The target is the retrotransposon gag domain-containing protein from Ananas comosus.

Target sequence: MEAWLSAMEALFEDIYTLEKDKVRLAAHCLEGPARSWWTRVKSGRSLDPATMTWEAFREILLMEYFSESDKRKIKEDIRKLRQGSRTVREYEREFSHMVNCVPGLVHGDRDRAEVFEHGLRPEIFKTVHAPRLKTYEEVLDRVLWIERGNAIAREERERDKDREKSKKQPAGGSAGQSSSKRPIRA

Starting minibinder sequence: MTAEEMIREIRELYREGMRAYAGDGEARRKLEMAEDLAEYALGSEDREEQLARILRFFRKMKAAR

In silico complex, binder last:
């Protein structure tokens, strides 16, 4: 968008376009999504290109169309958002940040829940998807519960491994250096 | 000059300029934008004024070569 504005300004300087004509002429040169967007903005606000200053037009494009491009990018990014190595809370925070920044990104509470579910790690998704929970809060509560249960199971396996190593190596020297006896809390 | 005479000359200068500036993407983009404005302006109430400004630009571009 900024490069397009610079090119249009340079052309207007070269052809000596009068201030009163700049917006009307520039608006005609908009292409694709920008043209559709400008048509909606002009109609919804009853703007008149013939009386609008170039600076006002420029500001609307930079401040509002650029913001629309950011929103479109966020819409694409949320479909690609995956929990990965993140905790459920870290994932939820990023997901909710996107949803809160873009009004209408999700269509109601059930849609929010579905989009959130599909980004979860596969083992969590399998468990939470089957009940077909109806609300985002129900899904989030269940996912947090599943994560805590998985962490407890992992801690038990780690303690069992440490006890097994202690039996294999009954090294008598450093009884006080038993950091493996302290459980790792998640 | 009439609007029809001006747009006819603009179109001719545009075709000539696009050949002359082969390999200069910035010049070609400027010519394309100017010709697009001229085609839009032809349908406007102030077409003679706008086409005269655009025609002057095309003539200057040719003279600068």
């Amino acid at each position: 968008m900024e490069a397009w504005l610079s090119a249009m300004e340079a052309l207007f300087e070269d052809i000596y376009t009068l201030e009163k004509d700049k917006v009307r002429l520039a608006a005609h040169c908009l292409e694709g999504p920008a043209r559709s967007w400008w048509t909606r903005v002009k109609s919804g606000r009853s703007l008149d290109p013939a009386t609008m200053t170039w600076e006002a037009f420029r500001e609307i494009l930079l401040m509002e169309y650029f913001s629309e491009s950011d929103k479109r990018k966020i819409k694409e990014d949320i479909r690609k958002l995956r929990q990965g190595s993140r905790t459920v809370r870290e994932y939820e925070r990023e997901f909710s940040h996107m949803v809160n920044c873009v009004p209408g990104l999700v269509h109601g509470d059930r849609d929010r829940a579905e989009v959130f579910e599909h980004g979860l790690r596969p083992e969590i998704f399998k468990t939470v998807h089957a009940p077909r929970l109806k609300t985002y809060e129900e899904v989030l509560d269940r996912v947090l519960w599943i994560e805590r249960g998985n962490a407890i199971a992992r801690e038990e396996r780690e303690r069992d491994k440490d006890r097994e190593k202690s039996k294999k190596q009954p090294a008598g020297g450093s009884a006080g250096q038993s950091s493996s006896k302290r459980p790792i809390r998640a | 000059m009439t609007a029809e005479e001006m747009i006819r000359e603009i179109r001719e200068l545009y075709r000539e300029g696009m050949r002359a500036y082969a390999g200069d993407g910035e010049a070609r983009r400027k010519l394309e934008m100017a010709e697009d404005l001229a085609e839009y302006a032809l349908g406007s109430e102030d077409r003679e004024e706008q086409l005269a400004r655009i025609l002057r630009f095309f003539r200057k571009m040719k003279a600068a070569r």

All structures and binding outcomes here are computed, not measured.

## Design 1: Met33Phe/Gly43Thr

Problem: On binder helix 2, Met33 rests against target Ala7 and Met8, while Gly43 has no lasting target contact. Is Met33Phe/Gly43Thr worth synthesizing for tighter binding?

Solution: Likely yes; predicted binding improves, and this becomes the current lead. Phe33 keeps the old contacts and adds target Trp4 and Cys29, while binder Asp36 gains a hydrogen bond to target His28. Thr43 stays off the interface. The ring probably fills a hydrophobic patch better, though this pair does not isolate its effect.

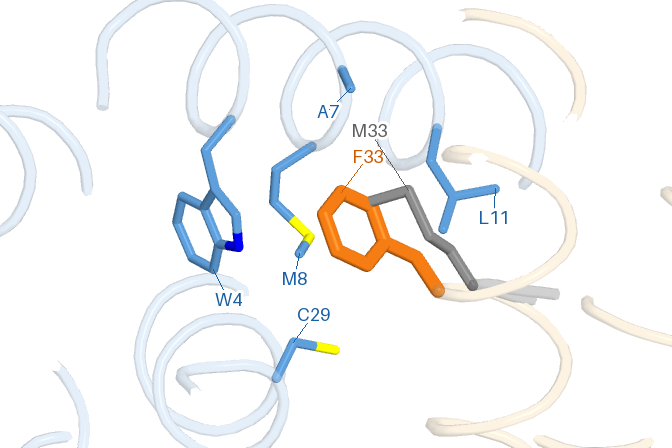
Met33Phe, with the old side chain gray, the new one orange, and target Trp4, Ala7, Met8, Leu11 and Cys29 blue. The close-ups each come from a single predicted structure, whose polar contacts are dashed; the text follows the consensus of the predictions, so the two can differ.

## Design 2: Phe57Val

Problem: Phe57, on binder helix 3, touches target Leu11, Asp14 and Ile15. Could Phe57Val give a tighter hold?

Solution: No, the predicted hold stays similar, and the current lead stands. The smaller valine reaches only target Leu11. New hydrogen bonds may compensate, from binder Tyr40 to target Arg24 and from binder Arg53 to the backbone of target Ile15.

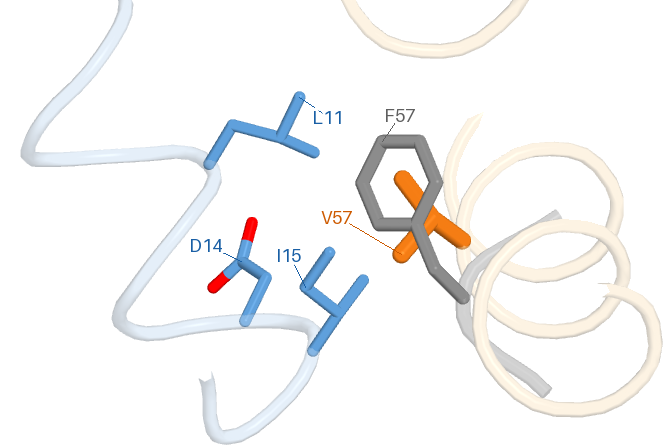
Phe57Val beside target Leu11, Asp14 and Ile15.

## Design 3: Glu49Ser/Phe57Ile

Problem: On binder helix 3, Glu49 grazes target Leu18, and Phe57 covers target Leu11, Asp14 and Ile15. Is binding better after Glu49Ser/Phe57Ile, or not?

Solution: It is predicted to be far worse, so neither mutation is kept. The binder cannot be placed reliably, leaving no contacts to explain why. Valine's tolerance at position 57 does not clear isoleucine; either mutation could be responsible.

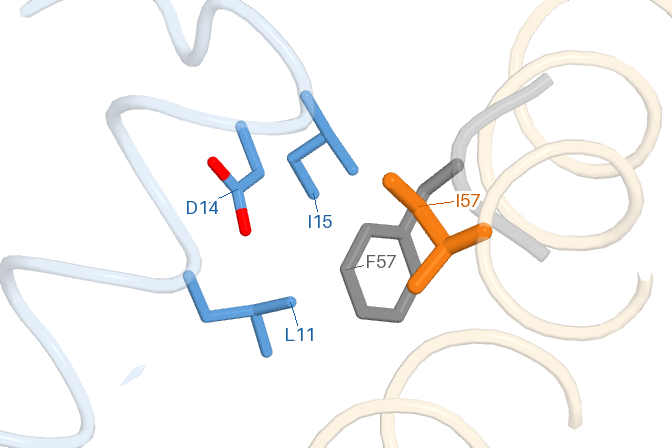
Phe57Ile with target Leu11, Asp14 and Ile15.

## Design 4: Tyr40Asp

Problem: Tyr40, on binder helix 2, lies against target Arg24, Leu25 and His28. Suppose Tyr40Asp were present. Would this be a poorer binder?

Solution: Yes, a far poorer one by prediction, and the mutation is dropped. No dependable bound arrangement emerges. Although aspartate might seem a match for target Arg24, it probably cannot replace the ring's broad packing surface, and burying its charge would be costly.

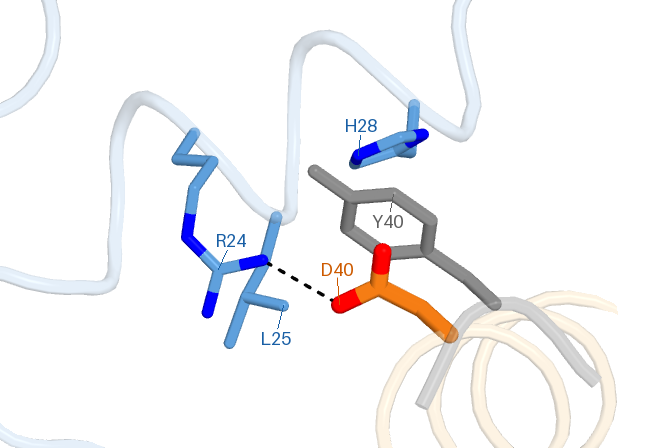
Tyr40Asp with target Arg24, Leu25 and His28.

## Design 5: Lys30Trp/Asp36Gln

Problem: On binder helix 2, Lys30 touches target Ala10 and Leu11 and forms a salt bridge with target Asp14. Binder Asp36 hydrogen-bonds to target His28. Is Lys30Trp/Asp36Gln worth making for tighter binding?

Solution: No, it is expected to bind far worse, and the current lead stays. Its position on the target is uncertain. Tryptophan cannot form the salt bridge and may be too bulky, but Asp36Gln could share the blame.

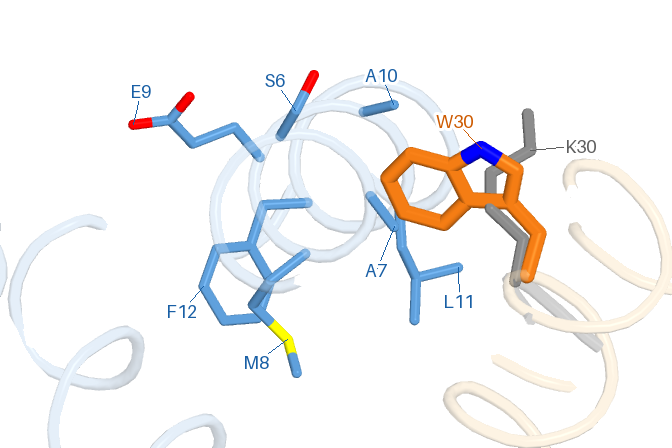
Lys30Trp laid onto the earlier design's pose, near target residues including Ala7, Ala10 and Leu11.

## Design 6: Ala34Gly

Problem: Ala34, on binder helix 2, sits against target Leu11. Could Ala34Gly tighten the binder's hold?

Solution: No, the modelled hold is about the same, so alanine stays. Glycine only brushes target Leu11, while binder Lys30 picks up target Ala7. The alanine methyl group apparently contributes little, or the new contact offsets its loss.

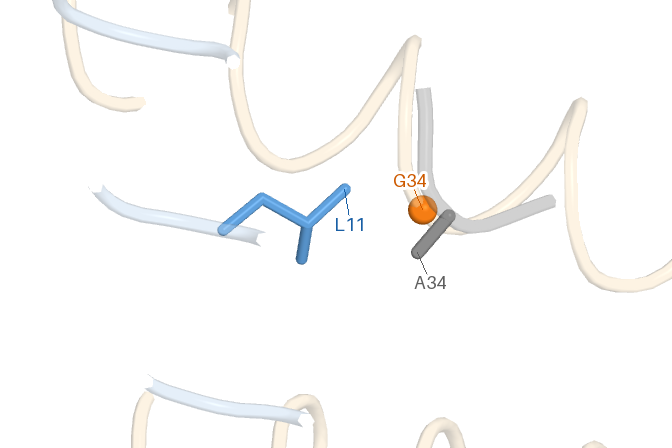
Ala34Gly next to target Leu11.

## Design 7: Phe33Met/Tyr40Ser

Problem: Binder Phe33 contacts target Trp4, Ala7, Met8 and Cys29, and binder Tyr40 contacts target Arg24, Leu25 and His28. Does Phe33Met/Tyr40Ser improve binding, or not?

Solution: It does not; computed binding is worse, and both rings stay. Met33 loses target Trp4 and Cys29. Ser40 still touches target His28 and hydrogen-bonds to the backbone of target Leu25, but binder Asp36 loses its hydrogen bond and sits near the like-charged target Glu31. Reduced packing at either mutated position is a plausible cause.

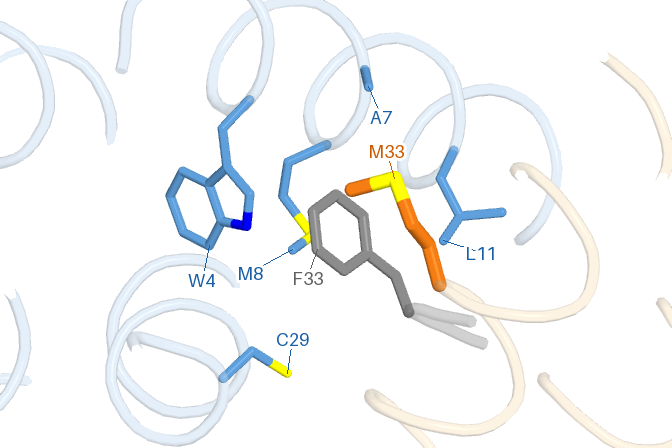
Phe33Met among target Trp4, Ala7, Met8, Leu11 and Cys29.

## Design 8: Phe33Gln/Asp36Gln

Problem: Binder Phe33 occupies the patch around target Trp4 and Met8, while binder Asp36 bonds to target His28. With Phe33Gln/Asp36Gln present, would binding be poorer?

Solution: Yes, it is predicted to be poorer, and the pair is set aside. Gln33 retains only target Met8. Gln36 touches target Cys29 and hydrogen-bonds to target Glu31 instead of His28. A polar amide probably suits the hydrophobic patch poorly, although the two effects cannot be separated.

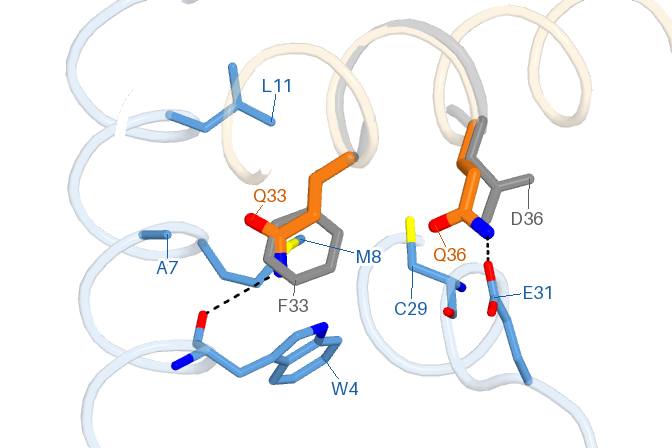
Phe33Gln/Asp36Gln, with the old binder laid onto the new pose, near target Trp4, Met8, Cys29 and Glu31.

## Design 9: Phe33Met/Tyr40Phe

Problem: Binder Phe33 spans target Trp4, Ala7, Met8 and Cys29, and binder Tyr40 meets target Arg24, Leu25 and His28. If tighter binding is the goal, does Phe33Met/Tyr40Phe merit synthesis?

Solution: No, it is expected to bind worse, so the current lead remains. Phe40 keeps tyrosine's partners, whereas Met33 reaches only target Ala7 and Met8. This points toward position 33, without ruling out a role for the missing hydroxyl.

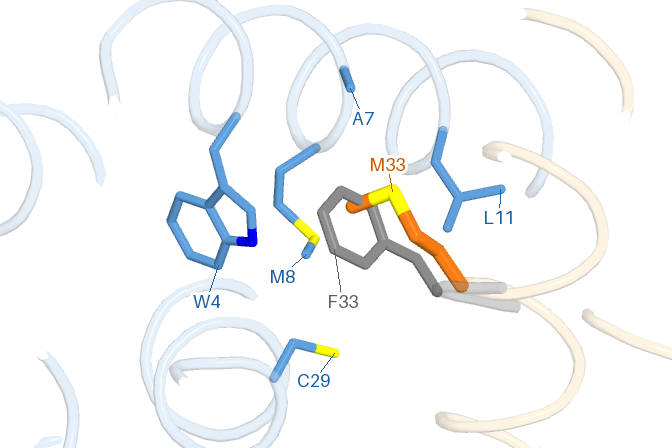
Phe33Met with target Trp4, Ala7, Met8, Leu11 and Cys29.

## Design 10: Glu26Gln

Problem: Glu26, on binder helix 2, has no consistent contact with the target. Could Glu26Gln give a firmer hold?

Solution: Yes, the predicted hold is tighter, and this becomes the current lead. Gln26 hydrogen-bonds to the backbone of target Ala3 and rests on target Ala7. Unlike glutamate, glutamine can donate a hydrogen bond to a backbone carbonyl, which may explain the gain. Binder Tyr40 and Asp46 lose contact with target Arg24, though Asp46 also escapes the like charge of target Asp21.

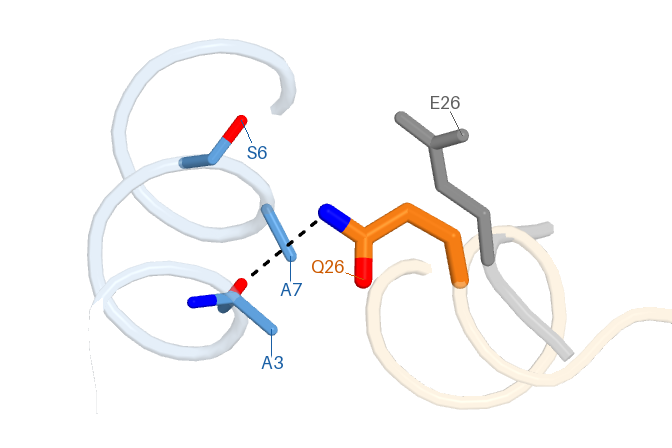
Glu26Gln beside target Ala3, Ser6 and Ala7.

## Design 11: Lys30Arg/Phe33Met

Problem: Binder Lys30 now lies along target Ala7 and Ala10 and pairs with target Asp14. Binder Phe33 still meets target Trp4, Ala7, Met8 and Cys29. Is binding better after Lys30Arg/Phe33Met, or not?

Solution: It is far worse as modelled, and neither mutation is kept. Arg30 preserves the salt bridge but not the packing, Met33 gives up target Trp4 and Cys29, and binder Gln26 and Arg29 leave target Ala7. Together, the mutations seem to loosen this end of helix 2.

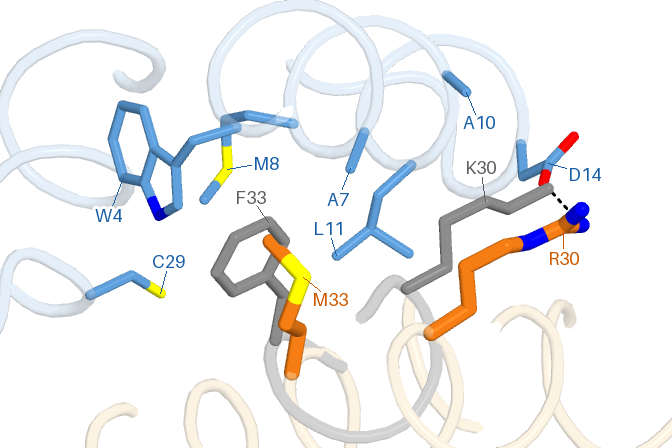
Lys30Arg/Phe33Met near target residues including Trp4, Ala7, Asp14 and Cys29.

## Design 12: Leu37Phe

Problem: Leu37, on binder helix 2, nestles against target Leu25 and Cys29. Suppose the binder carried Leu37Phe. Would it bind less well?

Solution: Yes, far less well by prediction, so leucine stays. Phe37 adds target Met8, Leu11, Phe12 and Ile15, but binder Gln26 loses its hydrogen bond and, along with Arg29, its contact with target Ala7. The larger ring may shift the helix, gaining local packing at the expense of the overall fit.

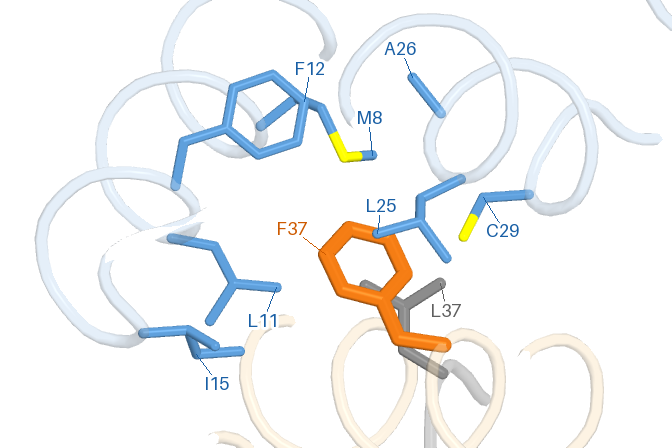
Leu37Phe among target residues including Met8, Phe12, Ile15, Leu25 and Cys29.

## Design 13: Arg53His/Phe57Tyr

Problem: On binder helix 3, Arg53 touches target Ile15 and hydrogen-bonds to the backbone of target loop residue Tyr16. Binder Phe57 contacts target Leu11, Asp14 and Ile15. Is Arg53His/Phe57Tyr worth synthesizing for higher affinity?

Solution: No, computed binding is far worse, and the current lead stands. His53 keeps target Ile15 but loses the backbone bond, probably because it is shorter. Tyr57 keeps phenylalanine's partners, while binder Gln26 loses its bond to target Ala3. The missing bonds may explain the drop, though the added hydroxyl could also matter.

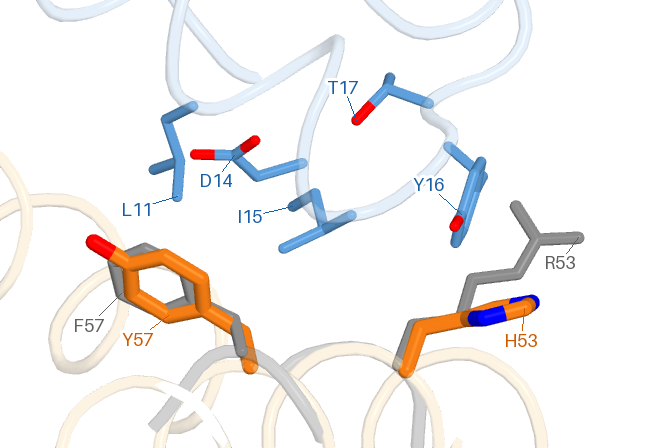
Arg53His/Phe57Tyr with target Leu11, Asp14, Ile15, Tyr16 and Thr17.

## Design 14: Lys30Val/Ala34Val

Problem: Binder Lys30 engages target Ala7, Ala10 and Asp14, and binder Ala34 touches target Leu11. Could Lys30Val/Ala34Val strengthen the hold?

Solution: No, the predicted hold is far looser, and the pair is discarded. Without a trustworthy bound structure, reasons are tentative. Valine removes the positive charge at position 30, may crowd position 34, and generally favors helices less than either original residue.

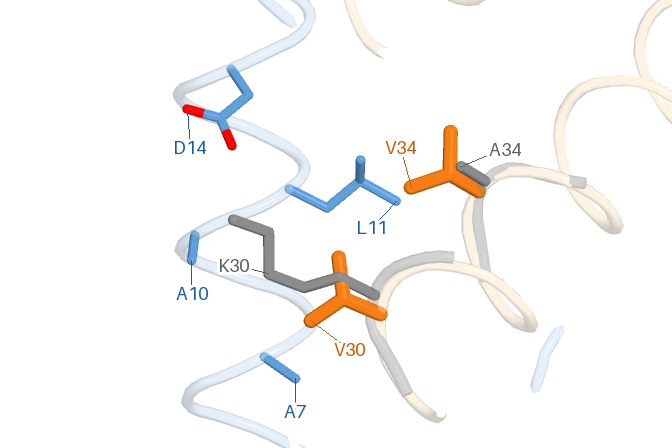
Lys30Val/Ala34Val laid onto the earlier design's pose, with target Ala7, Ala10, Leu11 and Asp14.

## Design 15: Lys30Arg

Problem: Binder Lys30 runs past target Ala7 and Ala10 to its salt bridge with target Asp14. Is binding better with Lys30Arg alone, or not?

Solution: It is predicted to be worse, so lysine stays. Arg30 touches only target Ala7, with no salt bridge. Arginine keeps that bridge in design 11 but loses the packing, suggesting that lysine's slimmer tip is better able to manage both.

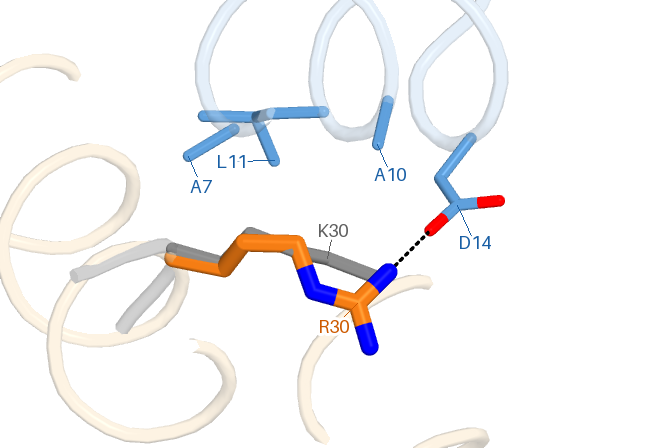
Lys30Arg beside target Ala7, Ala10, Leu11 and Asp14.

## Design 16: Phe33Met

Problem: Binder Phe33 sits among target Trp4, Ala7, Met8 and Cys29. Suppose Phe33Met were the only mutation. Would this be a poorer binder?

Solution: Yes, a far poorer one as modelled, and phenylalanine stays. Met33 keeps only target Ala7 and Met8, binder Gln26 disengages, and binder Arg29 leaves target Ala7. This isolates the importance of Phe33, whose ring probably both fills the patch and seats the neighboring helical turns.

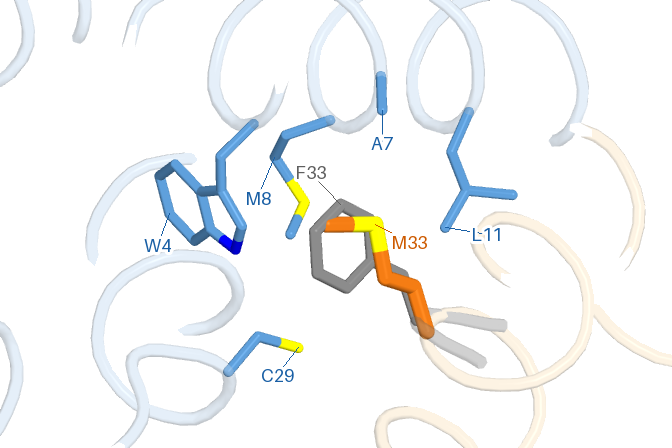
Phe33Met against target Trp4, Ala7, Met8, Leu11 and Cys29.

## What the target wants

The best overall is design 10, carrying Glu26Gln/Met33Phe/Gly43Thr. It is predicted to bind far better than the starting design, with moderate confidence in its modelled interface.

Final sequence: MTAEEMIREIRELYREGMRAYAGDGQARRKLEFAEDLAEYALTSEDREEQLARILRFFRKMKAAR

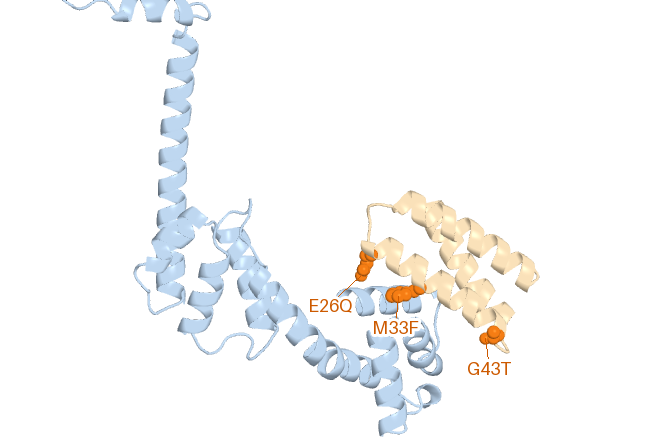
The final complex, with the target pale blue, the binder pale orange, and side chains that differ from the start as orange spheres.

The predictions favor an interface carried mainly by binder helix 2. They prefer aromatic Phe33 against target Trp4, Ala7, Met8 and Cys29, neutral Gln26 bonding to the backbone of target Ala3, and positive Lys30 paired with target Asp14. Medium-sized Leu37 and a ring at binder position 40 cover target Leu25, with binder Asp36 bonding to target His28. On binder helix 3, the long Arg53 reaches the backbone of target Tyr16, though its contribution is never isolated, nor is that of Thr43.

Binder position 34 tolerates glycine and position 57 valine, without predicted gain. The predictions argue against methionine at binder position 33, arginine at 30, phenylalanine at 37 and aspartate at 40. On the less direct evidence of paired mutations, they also discourage a polar side chain at 33 or an uncharged one at 30.